Interviewer: The target is a universal stress protein from Cyanobacteriota: MTWLKKKSVLIPIDFSEASYQAIAPAKEYVEELSSLKLIHVLAPLHPADPAAIWGTLSDDERKQKVQEFLTQKLSEMGYEGAQIEVAIGDPANKIIDYSQTVEADLIVMSSHDRKEISRLLLGSVAERVVRLAHCPVLILK

The starting nanobody is: QVQLVESGGGLVQVGGSLRLSCVVSGSDFGDGLIGWYRQAPGKRREMVADILGKDLPFYAGSVKGRFTISRDNAKKTSYLQMNNVKPEDTGVYYCRLEGFFPYWGQGTQVTVSS

A model of the two together, with the target as the first chain:
Amino acid sequence: MTWLKKKSVLIPIDFSEASYQAIAPAKEYVEELSSLKLIHVLAPLHPADPAAIWGTLSDDERKQKVQEFLTQKLSEMGYEGAQIEVAIGDPANKIIDYSQTVEADLIVMSSHDRKEISRLLLGSVAERVVRLAHCPVLILK
Amino acid sequence: QVQLVESGGGLVQVGGSLRLSCVVSGSDFGDGLIGWYRQAPGKRREMVADILGKDLPFYAGSVKGRFTISRDNAKKTSYLQMNNVKPEDTGVYYCRLEGFFPYWGQGTQVTVSS
Repeated sequence: MTWLKKKSVLIPIDFSEASYQAIAPAKEYVEELSSLKLIHVLAPLHPADPAAIWGTLSDDERKQKVQEFLTQKLSEMGYEGAQIEVAIGDPANKIIDYSQTVEADLIVMSSHDRKEISRLLLGSVAERVVRLAHCPVLILK
Repeated sequence: QVQLVESGGGLVQVGGSLRLSCVVSGSDFGDGLIGWYRQAPGKRREMVADILGKDLPFYAGSVKGRFTISRDNAKKTSYLQMNNVKPEDTGVYYCRLEGFFPYWGQGTQVTVSS
């Protein structure tokens, strides 16, 4: 069915098994693996210092190493060809920014660990992504 | 629920060694990016070391060569081996597990005395 097929599907990854398991359902929406876009958002090295000026591993080096890890991981899982982005910052904001950059027409993500964040506090990344996204969001349980 | 419990902190002499442990419960642990952060009084929390998968570590420049991060997935545990400690290493050490929201432990105090 052509109306169900997507041209750009974004899949946030947090290295949990549940997040990796979101790739298989997302693949059902695309005709090519290159239409799958994965993103991981790293925490900043130091909130008051935006760079590796202090002699730590630079943000670019961290992003590159993580991108190499995910590239290898996806190849082992049979998803060679999916695109990979690593960003640094707030997870929900970076996911939304990247969804706009790749013109995502679907975001697929696990609602990981709702038991931990269902209390009072709150807003999970999934909840914020659902609120802010400009395209449909599929939340996997 | 995901819970991280640090242990192994305490008083250590300059040049000495200490090993911190972080046990994770309530998570699949998987390839999870797990690491150690520290906060000295009056300073912001800073990254010390992270490890991704079984053997891809990252270190802050101030600890590289002195500290070693490792993980044991069967025990859902991360370790931070602190060697040749300096007064600057004093602070509260927190374990952090990467998720869509980061999970933090309660912290363990490390005090380096001369």

Designer: Every structure and outcome here is a prediction, and none rests on measured binding.

Interviewer: Numbering sequentially along each chain, the first candidate is L52A. Leu52, in CDR2, rests against the target's Phe15, Val66 and Phe69. Is it going to bind worse?

Designer: Yes, it is predicted to, and no reliable binding pose emerges. Alanine is probably too short to fill that hydrophobic patch.

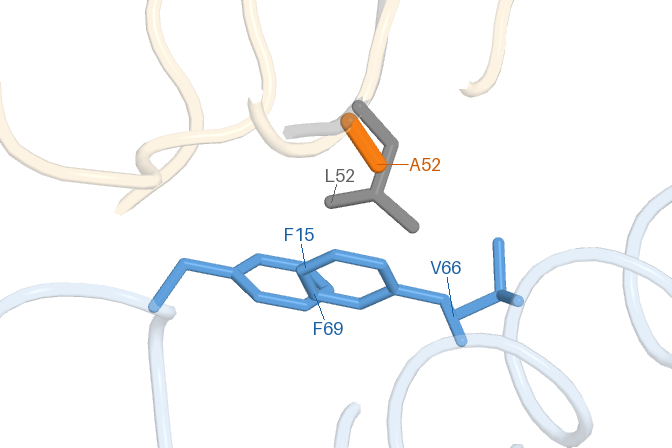
L52A beside Phe15, Val66 and Phe69, with the old side chain gray, the new one orange and target residues blue. Only one of the repeated predictions is pictured each time, with dashes for its possible hydrogen bonds; the text goes by what most predictions agree on, which may be fewer bonds.

Interviewer: CDR3's Phe100 contacts the target's Pro12, Asp14, Met109, His112 and Val125. What verdict would you give F100M?

Designer: Neutral; predicted binding is flat. Methionine keeps all those partners except His112, so a flexible hydrophobic chain seems an adequate substitute. The starting design remains the current lead.

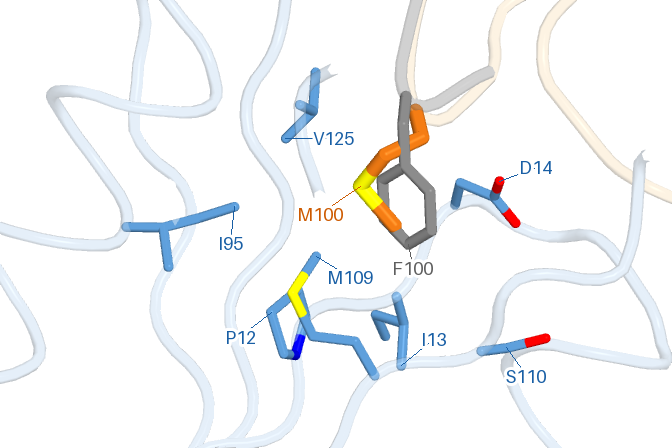
F100M among Pro12, Asp14, Met109 and Val125.

Interviewer: Its neighbour Gly99 only grazes the target's Asp14. Is G99L worth synthesizing for tighter binding?

Designer: Yes, likely worth it on the prediction, and it becomes the current lead. Leucine settles against Asp14, the pose shifts, and the binder's Asp31 gains a hydrogen bond to the target's Tyr20. Leucine may fill space that glycine leaves empty.

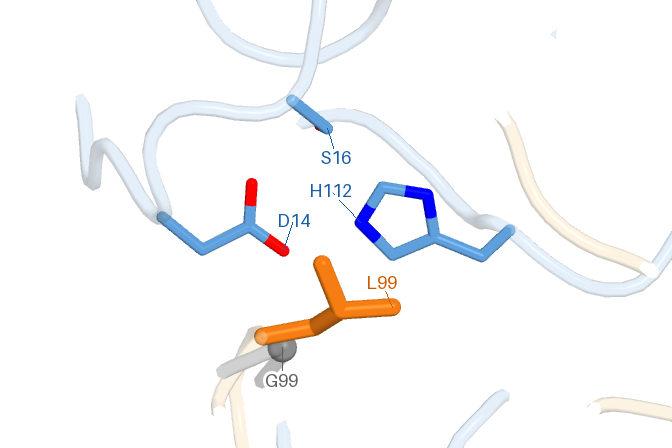
G99L near Asp14, Ser16 and His112.

Interviewer: Gly30, in CDR1, brushes the target's Phe15 and Glu17. Is G30R going to bind worse?

Designer: Yes, far worse in the prediction, with no dependable pose. Arginine could in principle pair with Glu17, but the loop may need glycine's small size or backbone freedom.

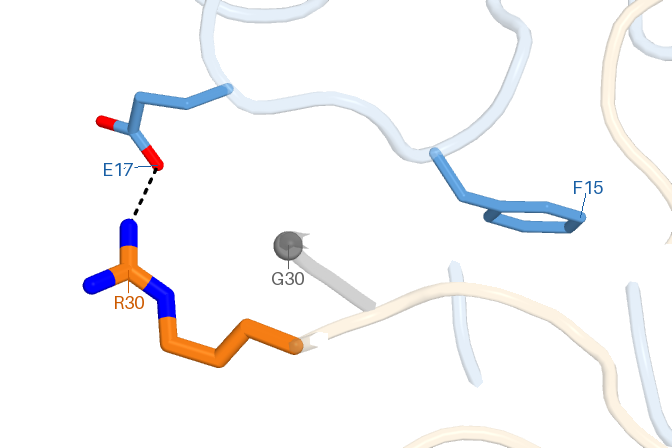
G30R beside Phe15 and Glu17.

Interviewer: CDR1's Asp31 makes a backbone hydrogen bond with the target's Phe15, a hydrogen bond to Tyr20 and a salt bridge with Lys73, and lies against Phe69. Your verdict on D31W?

Designer: Strongly unfavourable; predicted binding falls steeply, and the pose is uncertain. Tryptophan cannot form the salt bridge, and its bulk probably disrupts this polar network.

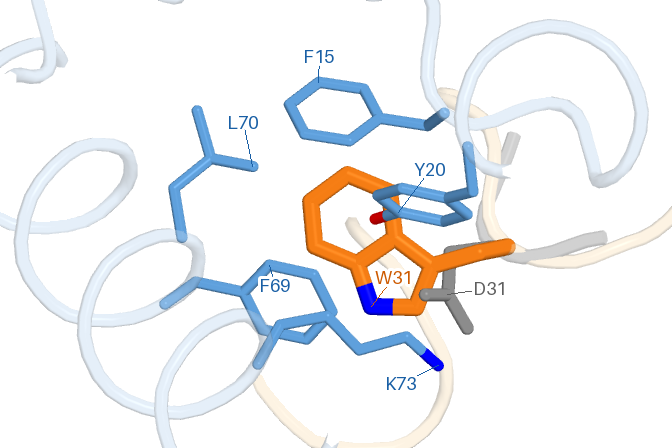
D31W laid onto the earlier design's pose, near Phe15, Tyr20, Phe69 and Lys73.

Interviewer: Phe101, in CDR3, now only skims the target's Ser124 and Val125. Is F101G worth making?

Designer: Yes, predicted binding improves, and it joins G99L in the current lead. Glycine makes faint contact with the target's Pro91 and Val125, the pose shifts, and the binder's Glu98 loses a hydrogen bond to the target's Ala43 backbone. Those contacts don't explain the gain; perhaps shedding an underused ring lets the loop settle.

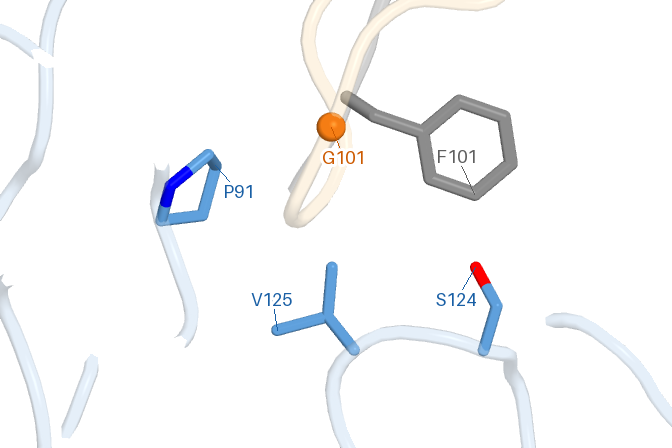
F101G near Pro91, Ser124 and Val125.

Interviewer: Leu52 covers the target's Phe15, Val66 and Phe69, while Gly53 just reaches Phe69. Is L52I+G53L going to bind worse?

Designer: Yes, by the prediction. Leu53 takes over all three partners, and Ile52 keeps only Phe15. The binder's Leu56 loses the target's Phe69, and its Phe58 loses Lys65. Repacking the patch seems to unsettle the rest of CDR2, though neither substitution can be blamed individually.

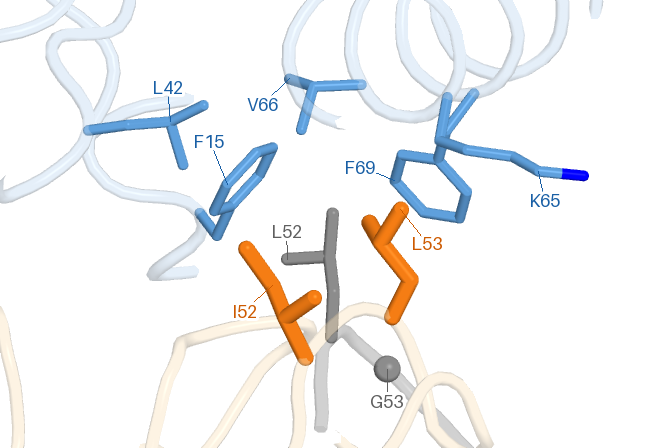
L52I+G53L beside Phe15, Lys65, Val66 and Phe69.

Interviewer: Leu99 sits against the target's Asp14 and His112. What is your verdict on L99I?

Designer: Unfavourable; predicted binding goes down. Isoleucine keeps both partners, and the binder's Gly32 even gains a backbone hydrogen bond with the target's Phe15, so the contacts leave the drop unexplained. Branching next to the backbone may fit less well.

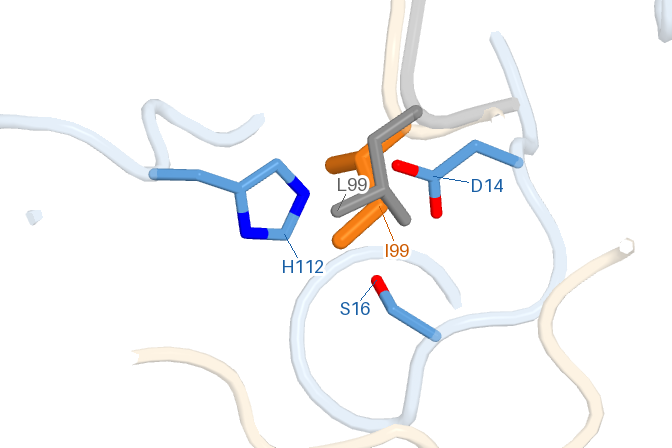
L99I near Asp14, Ser16 and His112.

Interviewer: Gly30 lightly touches the target's Phe15, Ser16 and Glu17. Is G30S worth synthesizing?

Designer: No, it is predicted to bind worse. Serine holds no lasting contact with the target. Since small and large replacements both lose ground, I infer that this loop depends on glycine's flexibility or close approach.

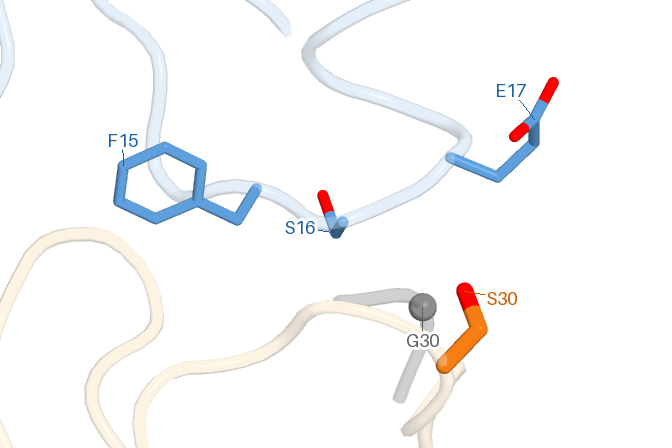
G30S beside Phe15, Ser16 and Glu17.

Interviewer: Phe100 now nestles among the target's Pro12, Ile13, Asp14, Met109 and Val125. Will F100W bind worse?

Designer: Yes, that is the prediction. Tryptophan hydrogen-bonds to Asp14 and reaches the target's Pro91 and Ile95, but leaves Met109. The pose shifts, and the binder's Asp28 loses its hold on the target's Ser16 and Ala18. With methionine tolerated earlier, the larger ring looks too bulky to sit without displacing other contacts.

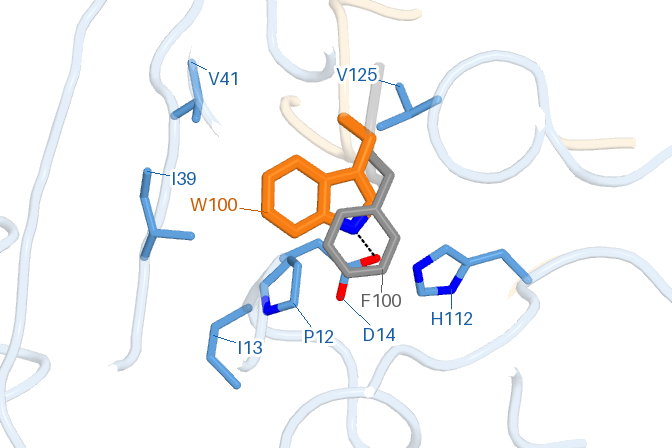
F100W among Pro12, Ile13, Asp14 and Val125.

Interviewer: That Asp28, in CDR1, touches the target's Ser16 and Glu17 and hydrogen-bonds to the backbone of Glu17 and Ala18. Your verdict on D28Y?

Designer: Unfavourable; computed binding declines. Tyrosine keeps Ser16 but bonds to the target's Phe15 backbone instead, and the binder's Asp31 loses its hydrogen bonds to Phe15 and Tyr20. A short carboxylate probably suits the backbone amides at the start of this target helix better.

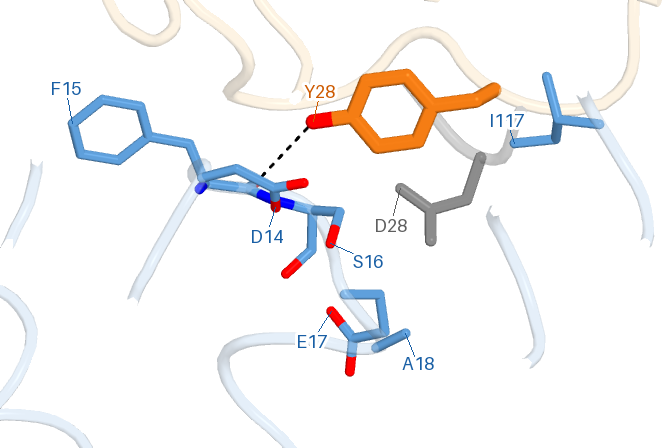
D28Y beside Phe15, Ser16, Glu17 and Ala18.

Interviewer: Back to Leu99, against the target's Asp14 and His112. Is L99H worth making?

Designer: No, weaker binding is expected. Histidine keeps Asp14 but trades His112 for Ser16, the pose shifts, and the binder's Arg44 loses the target's His46. Leucine outdoes glycine, isoleucine and histidine here, suggesting that its particular shape matters.

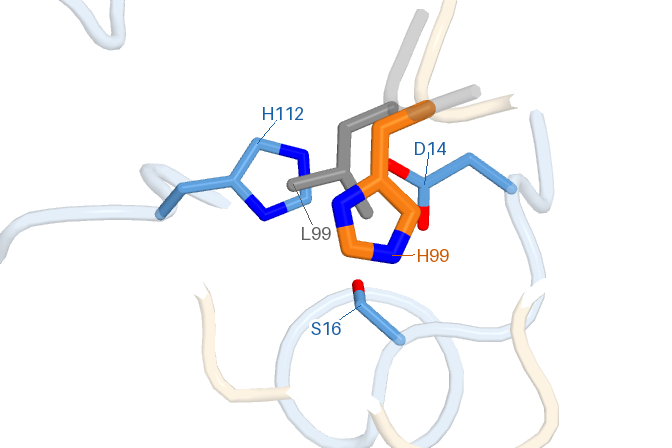
L99H near Asp14, Ser16 and His112.

Interviewer: Leu52 still spans the target's Phe15, Val66 and Phe69. Is L52V going to bind worse?

Designer: Yes, in the model. Valine keeps both phenylalanines but misses Val66. The pose moves, separating the binder's Asp31 from the target's Tyr20, and its Phe58 from Leu57. As alanine also suggests, this patch seems to need leucine's reach.

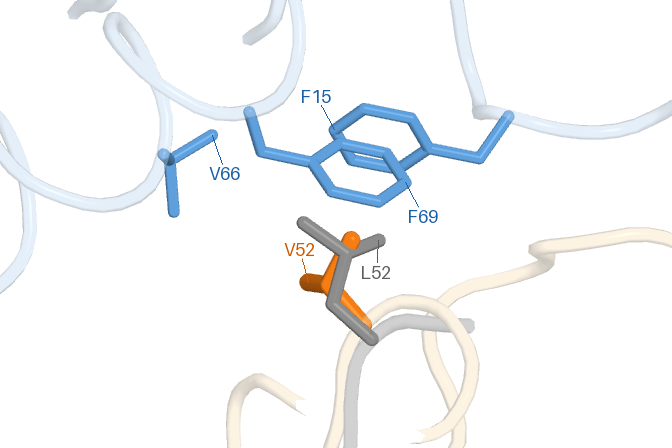
L52V beside Phe15, Val66 and Phe69.

Interviewer: CDR1's Leu33 makes only glancing contact with the target's His40 and Leu42. What verdict for L33W?

Designer: Favourable; predicted binding goes up, and the current lead takes it on. Tryptophan hydrogen-bonds to His40 and lies against the target's Leu42 and Val66, while the binder's Gly32 gains a backbone hydrogen bond with Phe15. The indole apparently fills spare room and supplies a polar partner. That seems to outweigh the binder's Asp28 losing its backbone bonds and sitting near the target's like-charged Glu17.

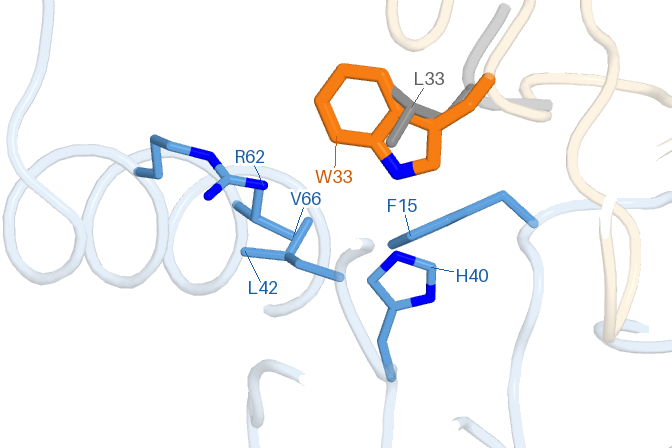
L33W among Phe15, His40, Leu42 and Val66.

Interviewer: CDR2's Phe58 leans on the target's Leu57, Arg62 and Lys65. Is F58E worth synthesizing?

Designer: No, the prediction is weaker binding. Glutamate forms a salt bridge with Lys65 but gives up the ring's packing. As the pose shifts, the binder's Asp28 recovers its bonds, while Trp33 and Gly32 lose theirs to the target's His40 and Phe15. An exposed charge pair probably cannot replace a ring covering those side chains' nonpolar parts.

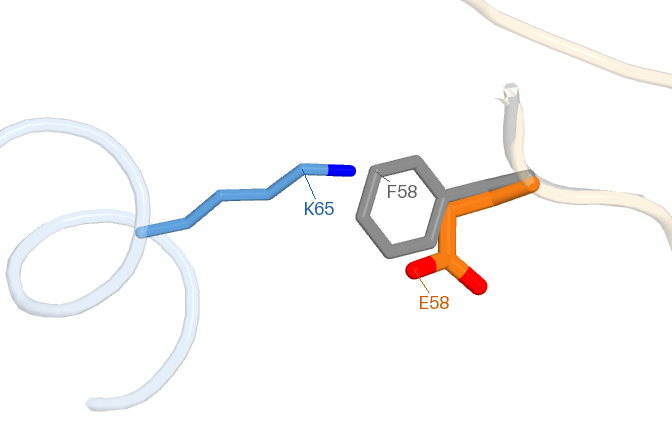
F58E beside Lys65, with the old binder laid onto the new pose.

Interviewer: CDR1's Gly32 shares a backbone hydrogen bond with the target's Phe15, and CDR2's Pro57 has no consistent target contact. Is G32A+P57T going to bind worse?

Designer: No, it is predicted to bind better and becomes the current lead. Ala32 keeps that bond, Thr57 makes no regular contact either, and the binder's Asp28 no longer crowds the charge of the target's Glu17. The loops may sit more comfortably, but neither substitution can take the credit alone.

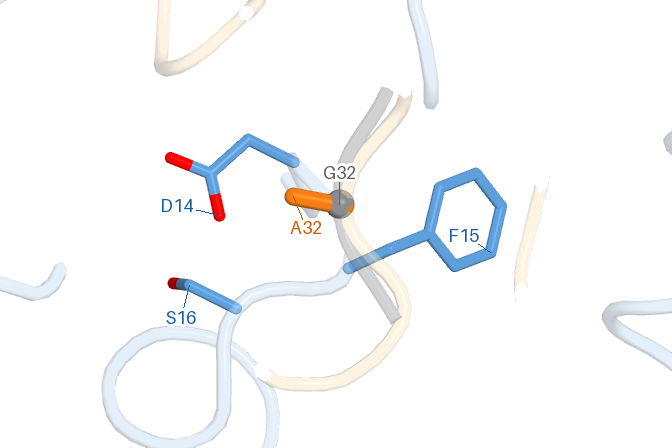
G32A beside Asp14, Phe15 and Ser16.

Interviewer: Which design is best overall?

Designer: The one carrying G32A+L33W+P57T+G99L+F101G, predicted to bind far better than the start, with a confidently modelled interface.

Its sequence is: QVQLVESGGGLVQVGGSLRLSCVVSGSDFGDAWIGWYRQAPGKRREMVADILGKDLTFYAGSVKGRFTISRDNAKKTSYLQMNNVKPEDTGVYYCRLELFGPYWGQGTQVTVSS

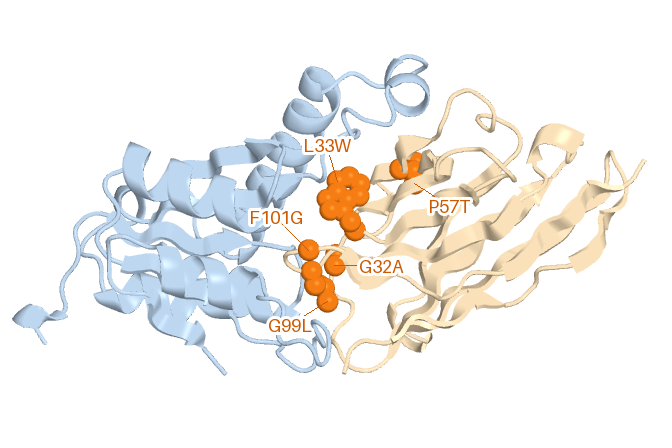
The whole final complex, with the target pale blue, the binder pale orange and side chains that differ from the start as orange spheres.

Interviewer: What does this target want from a binder?

Designer: The predictions favour a polar grip from CDR1. Asp28 bonds to the target's Glu17 and Ala18 backbone, Asp31 engages its Tyr20 and Lys73, and the backbone of Asp31 and Ala32 pairs with its Phe15. Position 30 does best as glycine.

Around that grip, they favour well-fitted hydrophobic side chains: Trp33 at the target's His40, Leu42 and Val66; Leu52 across its Phe15, Val66 and Phe69; and Phe58 along its Leu57, Arg62 and Lys65. In CDR3, they favour leucine at 99 by the target's His112, phenylalanine or methionine at 100 by its Pro12, Met109 and Val125, and glycine over phenylalanine at 101.

They argue against large aromatics at binder positions 28 and 31, tryptophan at 100, shortening Leu52, replacing Leu99 with isoleucine or histidine, and trading Phe58's ring for a salt bridge.